User: The target is a galectin.

Target sequence: MDCCKMSHQLPHHVSIPGGLYPFRVITVSGIVLQNAKRFYINFCTESDIAFHFNPRFDENTVVRNTEIQGVWGTEERSLPFNMPFRQGHSFTVSITCQAECYSVRVDDQHLLDYAHRLKGLQAIGHLEVGGDLELSKVSV

Starting nanobody, numbered sequentially: QLQLVESGGGLVQAGGSMRLSCAASRNIFLFYMGWHRQAPGKQRELVAKIRRRATRYADSVKGRFTISRDNTKNTVYLQMNSLKVEDTAVYYCAAGQWDDDFDYWGQGTQVTVSS

Predicted starting complex, target first:
């Protein structure tokens, strides 16, 4: 991981060594594209998406869900305030794995919690980022 | 930009087997990959899809078709066994970043199952 890294080709994968566990923080920084429709950050096992974090500008919301064996669960869409991401602007997302949930901060402001649906946290060893953004930094 | 090229189609007798290949121009590890088919006069339908190790199949092909991939070759396969005349169609490889939203398509390969 070099300081001179330009934009990553998307979608982009990063291994999470040892998987997730309480208090582990994953950070993703980038720039939302000017005409962005959607982007995502996924925490995955070998087969499933444990946490799909999906800002949608075309729906003006942030969708959260889990995919198990190719089947999506029930979407969570509630937000405590307006869309925290803005087309054409930089962002930093910090996701803290807690014992019972993921706690998501955007630009140092808490956005939401997402309760664990897949509870084998150490098996969640993959971070994926894709969609309409320029990815600048990932810290796992 | 992702380019997809199918191969392996042709003529096969009912009850036979055939393997289709889809070569991708770049790494496909994080893509939803799928095989669709279109018989004459019918709408295109999803046959099988794969993401990571998770697979899904249309009911009409379950137990007979297997989708797989080789990430080192950027290639997706469709193994078709116990073929039936109604499997006759043009088969298309497809890819997308979103489930059931395929943005990239191959040109298709003809599969013809004779009785």
């Amino acid at each position: 991981m070099d300081c001179c890294k330009m934009s990553h080709q998307l979608p982009h994968h990063v291994s999470i060594p040892g998987g997730l566990y309480p208090f582990r923080v994953i950070t993703v920084s980038g720039i939302v594209l000017q005409n962005a429709k959607r982007f995502y950050i996924n925490f995955c096992t070998e087969s499933d998406i444990a946490f799909h974090f999906n800002p949608r500008f075309d729906e003006n919301t942030v969708v959260r869900n889990t995919e198990i064996q190719g089947v999506w669960g029930t979407e969570e869409r509630s937000l405590p305030f307006n869309m925290p991401f803005r087309q054409g602007h930089s962002f930093t997302v910090s996701i803290t794995c807690q014992a019972e949930c993921y706690s998501v901060r955007v630009d140092d402001q808490h956005l939401l919690d997402y309760a664990h649906r897949l509870k084998g946290l150490q098996a969640i060893g993959h971070l994926e980022v894709g969609g309409d953004l320029e990815l600048s930094k990932v810290s796992v | 930009q992702l380019q997809l090229v199918e191969s392996g189609g042709g003529l096969v007798q009912a009850g036979g087997s055939m393997r289709l290949s889809c070569a991708a121009s770049r790494n496909i590890f994080l893509f939803y990959m799928g095989w669709h088919r279109q018989a004459p006069g019918k709408q295109r339908e999803l046959v099988a899809k794969i993401r990571r190790r998770a697979t899904r199949y249309a009911d009409s092909v379950k137990g007979r078709f297997t989708i797989s991939r080789d990430n080192t070759k950027n290639t997706v396969y469709l193994q078709m066994n116990s073929l039936k005349v109604e499997d006759t169609a043009v088969y298309y490889c497809a890819a997308g970043q979103w489930d059931d939203d395929f943005d990239y398509w191959g040109q298709g390969t003809q599969v013809t199952v004779s009785s």

Advisor: All structures and binding outcomes here are model predictions, not measurements.

User: Rank R26->N, R53->K, W98->I and D99->Y together against the starting binder: which binds more strongly?

Advisor: The start is predicted to, and remains the running best. In CDR3, W98 lies against target R38, F39, Y40 and N54, whereas the smaller isoleucine reaches only Y40. Y99 trades a hydrogen bond to target W72 for packing, N26 loses target Q9 and L10, and K53 lacks the salt bridge to target E46. Any of these losses could contribute.

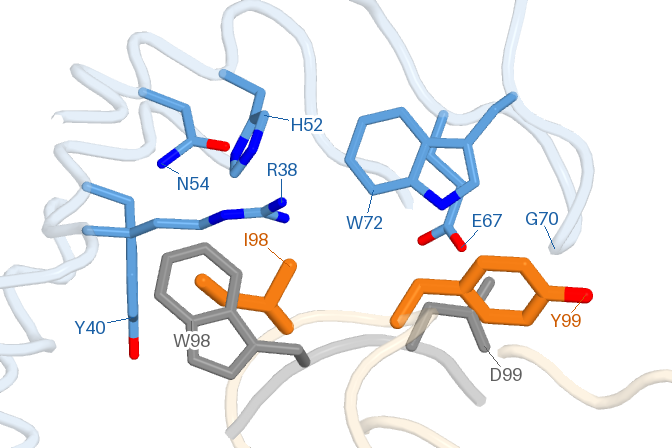
W98->I and D99->Y near target Y40 and W72, with old side chains gray, new ones orange and target residues blue. Here and below, any dashes link polar atoms that lie close in one sampled model; only those that persist from model to model count as bonds in the text.

User: Is the variant with L30->Y and F31->L a stronger or weaker binder than the running best?

Advisor: A weaker one, as modelled. In CDR1, L30 nestles against target P11, H12, H13 and E128. Tyrosine hydrogen-bonds to H13 but gives up P11 and H12, suggesting that leucine fits this patch better. Binder L31 keeps target P11 and adds L10.

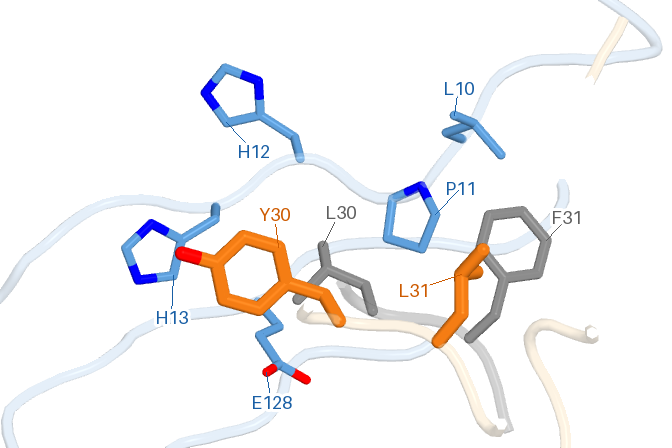
L30->Y and F31->L beside target P11, H12 and H13.

User: I only have budget for improvements. Does combining L30->W, F31->M, R51->E and R52->S qualify?

Advisor: It doesn't; predicted binding falls sharply, and no reliable pose emerges. The CDR2 arginines R51 and R52 both form salt bridges with target E128. Removing them and putting a glutamate nearby plausibly turns attraction into repulsion, though the CDR1 substitutions beside target P11 may also hurt.

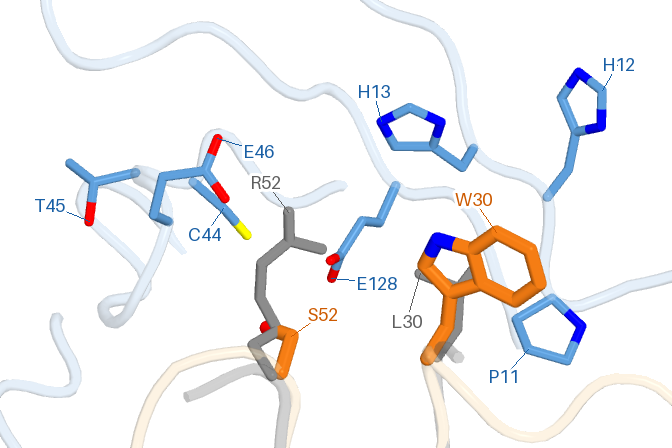
L30->W and R52->S laid onto the earlier pose, near target H13 and E128.

User: Verdict on F29->L with W98->Y?

Advisor: Beneficial in the predictions, so this becomes the running best. The contacts don't explain the gain: binder position 29 lets go of target H13, Y98 keeps only target Y40 among tryptophan's partners, and binder R52 loses hydrogen bonds to target T45 and H126.

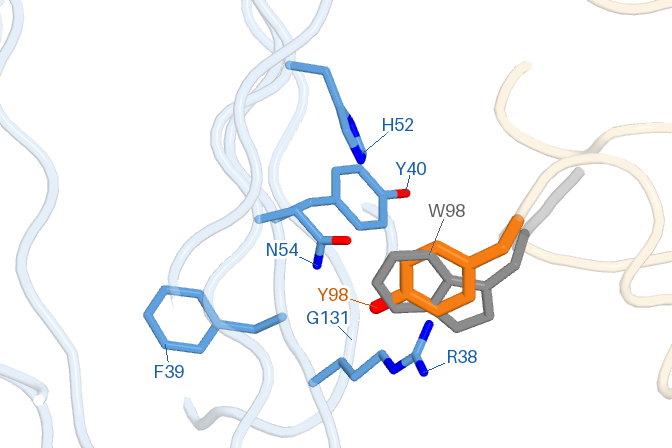
W98->Y beside target R38, F39, Y40 and N54.

User: How does a variant with R53->K, R56->V, Q97->E and F102->Y rank against the running best?

Advisor: It is predicted to be stronger, and all four carry forward. E97 still touches target P11, and exchanges a hydrogen bond to the G131 backbone for packing and a hydrogen bond with Y40. A carboxylate is a good partner for a tyrosine hydroxyl, which may help, although this step isolates nothing. K53 replaces a salt bridge to target E46 with a backbone hydrogen bond, V56 touches target G70 without arginine's hydrogen bond, and position 102 has no lasting contact either way.

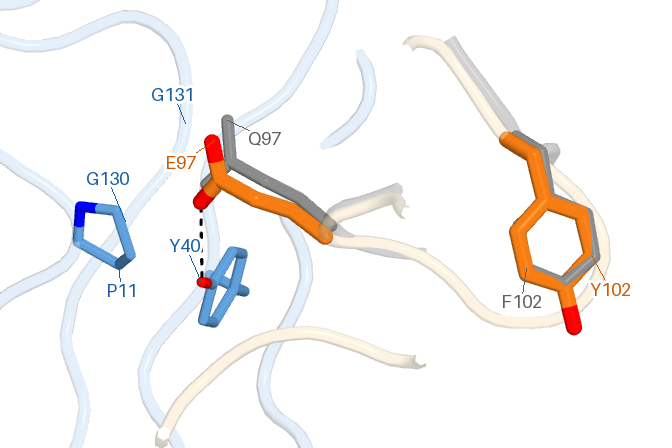
Q97->E and F102->Y, with target P11, Y40 and G131.

User: Do E97->H and Y98->M make a stronger binder or a weaker one?

Advisor: A much weaker one by prediction, with no dependable placement. Both original residues rest on target Y40, so losing the carboxylate and the aromatic ring together probably undermines CDR3's hold there.

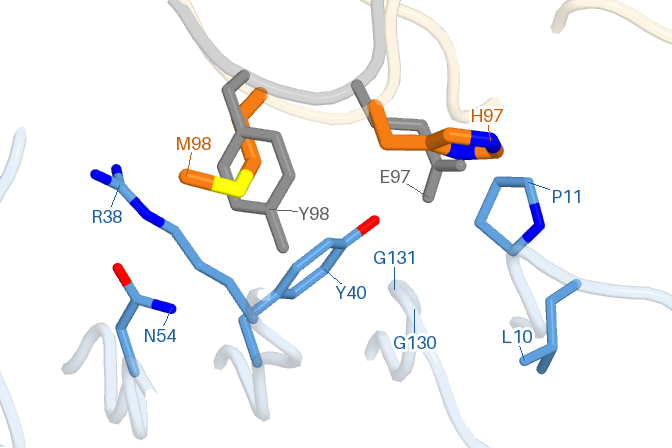
E97->H and Y98->M near target P11 and Y40.

User: Is the set F31->L, R51->S, Y98->T and D99->N worth my budget?

Advisor: No; computed binding drops steeply, leaving the new contacts uncertain. Serine is probably too short to replace R51 against target I49 and cannot form its salt bridge with E128. The binder also gives up rings facing target P11 and Y40, so any benefit from removing D99's charge near target E67 is hidden.

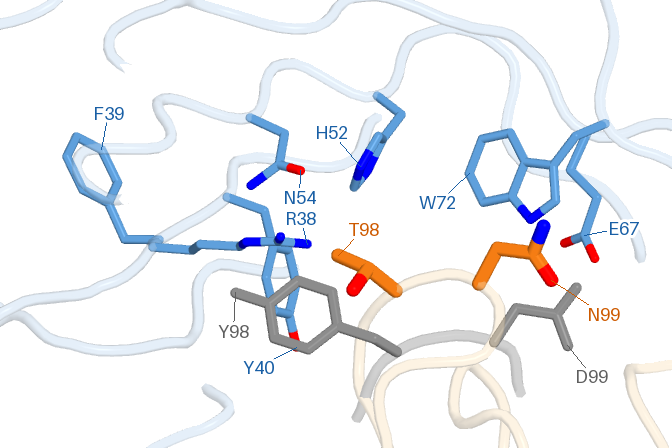
Y98->T and D99->N near target Y40, E67 and W72.

User: What is the verdict on L30->M, Y32->V, R52->T and Y98->I?

Advisor: Strongly detrimental in the model, which cannot settle on a pose. Valine cannot reproduce Y32's hydrogen bond to target E67, nor threonine R52's salt bridge to target E128. Packing by binder positions 30 and 98 may suffer too.

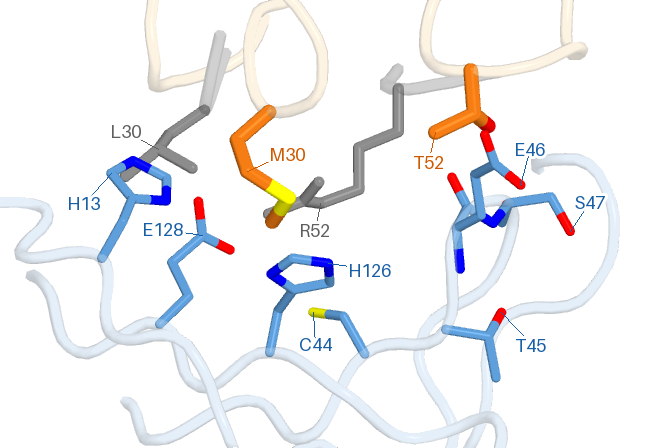
R52->T and L30->M near target H13, H126 and E128.

User: Which binds more strongly, the running best or the variant with R52->Q and E97->T?

Advisor: The running best, by a wide predicted margin. R52 lies along target E46 and H126 and pairs with E128; neutral glutamine offers only a hydrogen bond to E128. T97 touches target Y40 but loses its hydrogen bond and the P11 contact. Binder K53, V56 and D99 also shed contacts, suggesting a broader loosening.

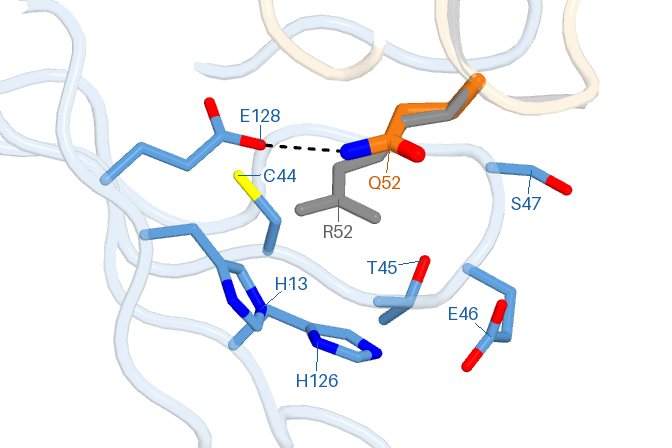
R52->Q among target E46, H126 and E128.

User: Stronger or weaker with R26->K, Y32->R, R51->S and Y98->D?

Advisor: Far weaker, the predictions say, and without a trustworthy pose. R26 only grazes the target, so likelier causes are losing R51's pairing with target E128 or changing the tyrosines that meet target E67 and Y40.

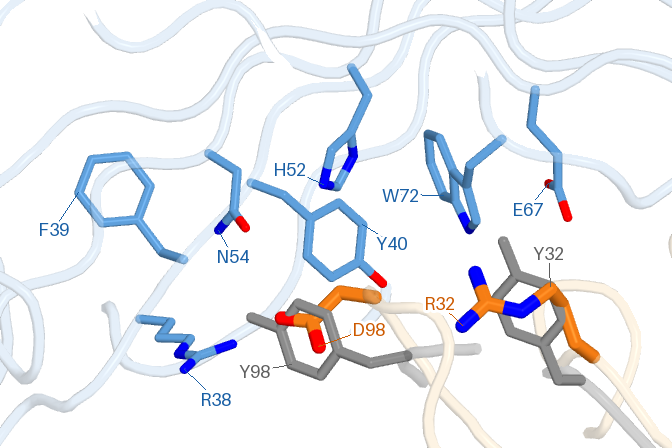
Y98->D and Y32->R near target Y40 and E67.

User: Does R51->Y with Y98->N qualify as an improvement?

Advisor: It doesn't; expected binding goes far down, and the binder cannot be placed reliably. This step removes a positive charge beside target E128 and a ring against target Y40, and either could matter.

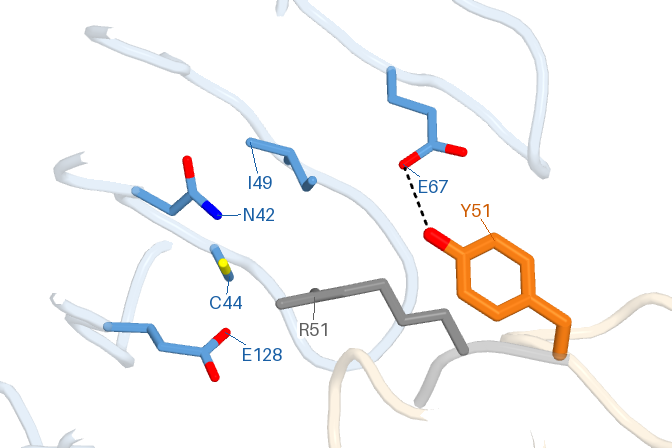
R51->Y near target I49 and E128.

User: Verdict on I28->V, L29->G, Y32->R and R51->Y?

Advisor: Detrimental, as computed. Y51 stays against target I49 but reduces the E128 salt bridge to a hydrogen bond. R32 gains a salt bridge with target E67, while binder D99 loses its hydrogen bond to target W72 and V56 leaves target G70. Positions 28 and 29 stay off the target. Since Y51 permits a pose here, N98 may have contributed to the previous step's larger drop.

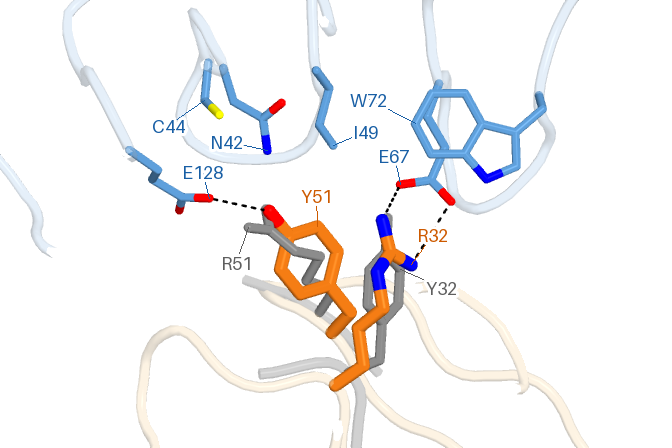
R51->Y and Y32->R near target I49, E67 and E128.

User: Rank R26->F, F31->V, K53->H and Y98->R against the running best.

Advisor: The running best is predicted to bind far more strongly, and the variant's pose is unresolved. The rings against target P11 and Y40 are gone, and R98 might be repelled by target R38. Histidine may also suit target E46 less well than K53 does.

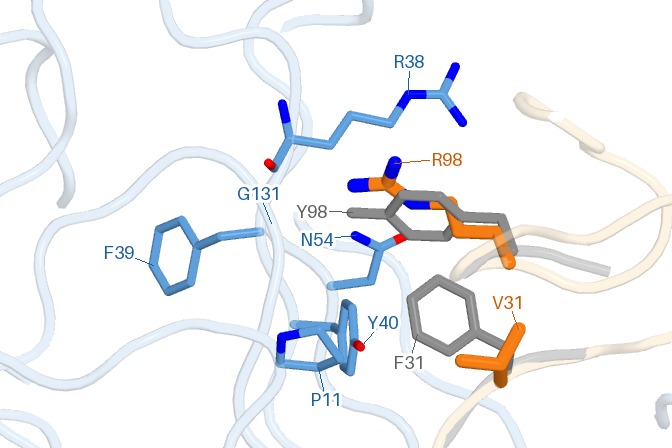
Y98->R and F31->V laid onto the earlier pose, near target P11, R38 and Y40.

User: Which describes L30->V, F31->R, A54->G and T55->V better, stronger or weaker?

Advisor: Much weaker in the model, with no convincing pose. Shortening L30 and putting a charge at 31 could spoil the nonpolar packing around target P11. Glycine also removes A54's methyl group beside target Q69, which T55 only brushes.

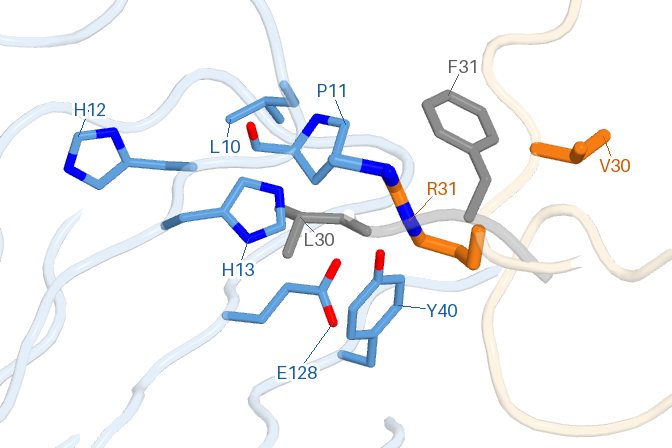
F31->R and L30->V around target P11, H12 and H13.

User: Does I28->T with F31->Y earn a place in my budget?

Advisor: It does; predicted binding rises, making this the running best. Y31 rests on target P11 as phenylalanine does, preserving the generally favorable pairing of an aromatic ring with proline. Neither residue at 28 holds a target contact, so the contacts leave the gain unexplained.

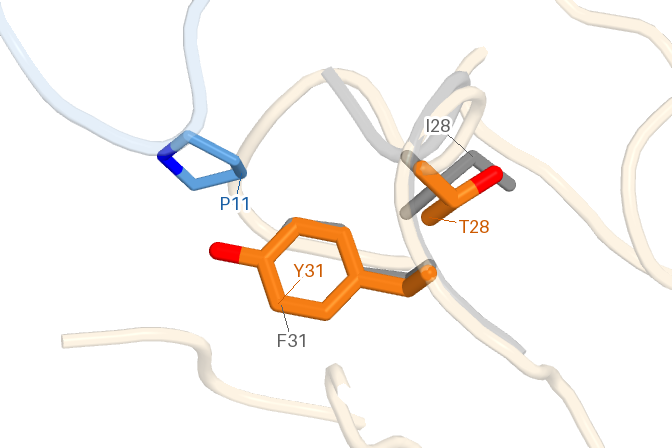
F31->Y and I28->T, with target P11.

User: And the verdict on K53->N with Y98->D?

Advisor: Strongly detrimental by prediction. N53 stays against target E46 and S47 and adds a hydrogen bond to the E46 backbone, but lacks the salt bridge that K53 makes in the running best. D98 loses target Y40 altogether. New contacts from binder R52 to target C44, T45 and H126 apparently cannot compensate.

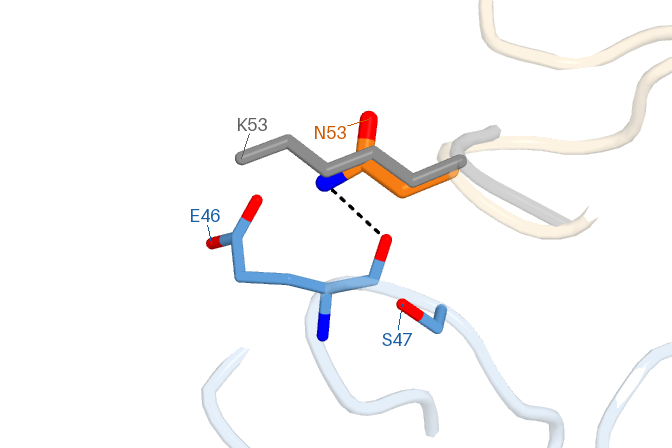
K53->N beside target E46 and S47.

User: Which design is best overall?

Advisor: The one carrying I28->T, F29->L, F31->Y, R53->K, R56->V, Q97->E, W98->Y and F102->Y. It is predicted to bind far better than the start, with a confidently modelled interface.

Final sequence: QLQLVESGGGLVQAGGSMRLSCAASRNTLLYYMGWHRQAPGKQRELVAKIRRKATVYADSVKGRFTISRDNTKNTVYLQMNSLKVEDTAVYYCAAGEYDDDYDYWGQGTQVTVSS

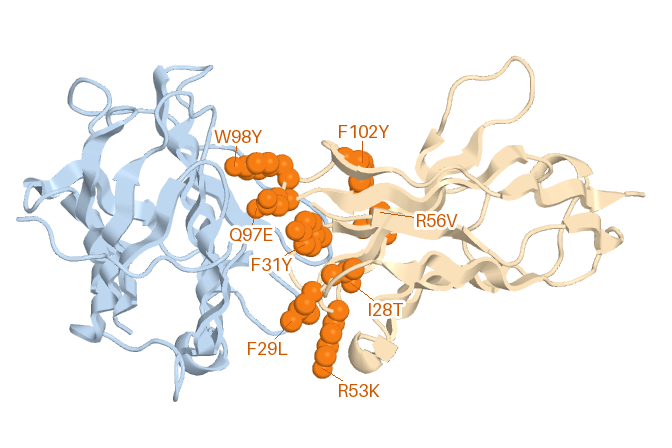
The final complex, with the target pale blue, the binder pale orange and side chains that differ from the start as orange spheres.

User: What does this target want from a binder?

Advisor: The predictions favor a positive CDR2 facing the target's glutamates, with R51 and R52 on target E128 and K53 beside target E46. In CDR1 they favor leucine at 30 against target P11 to H13, an aromatic ring at 31 on P11, and Y32 hydrogen-bonding to target E67. In CDR3, E97 and Y98 hold target Y40, while D99 meets target W72.

They disfavor replacing either of those arginines, resizing L30, or putting nonaromatic residues at 31 or 98. Because every step combines substitutions, these preferences are inferences from recurring patterns.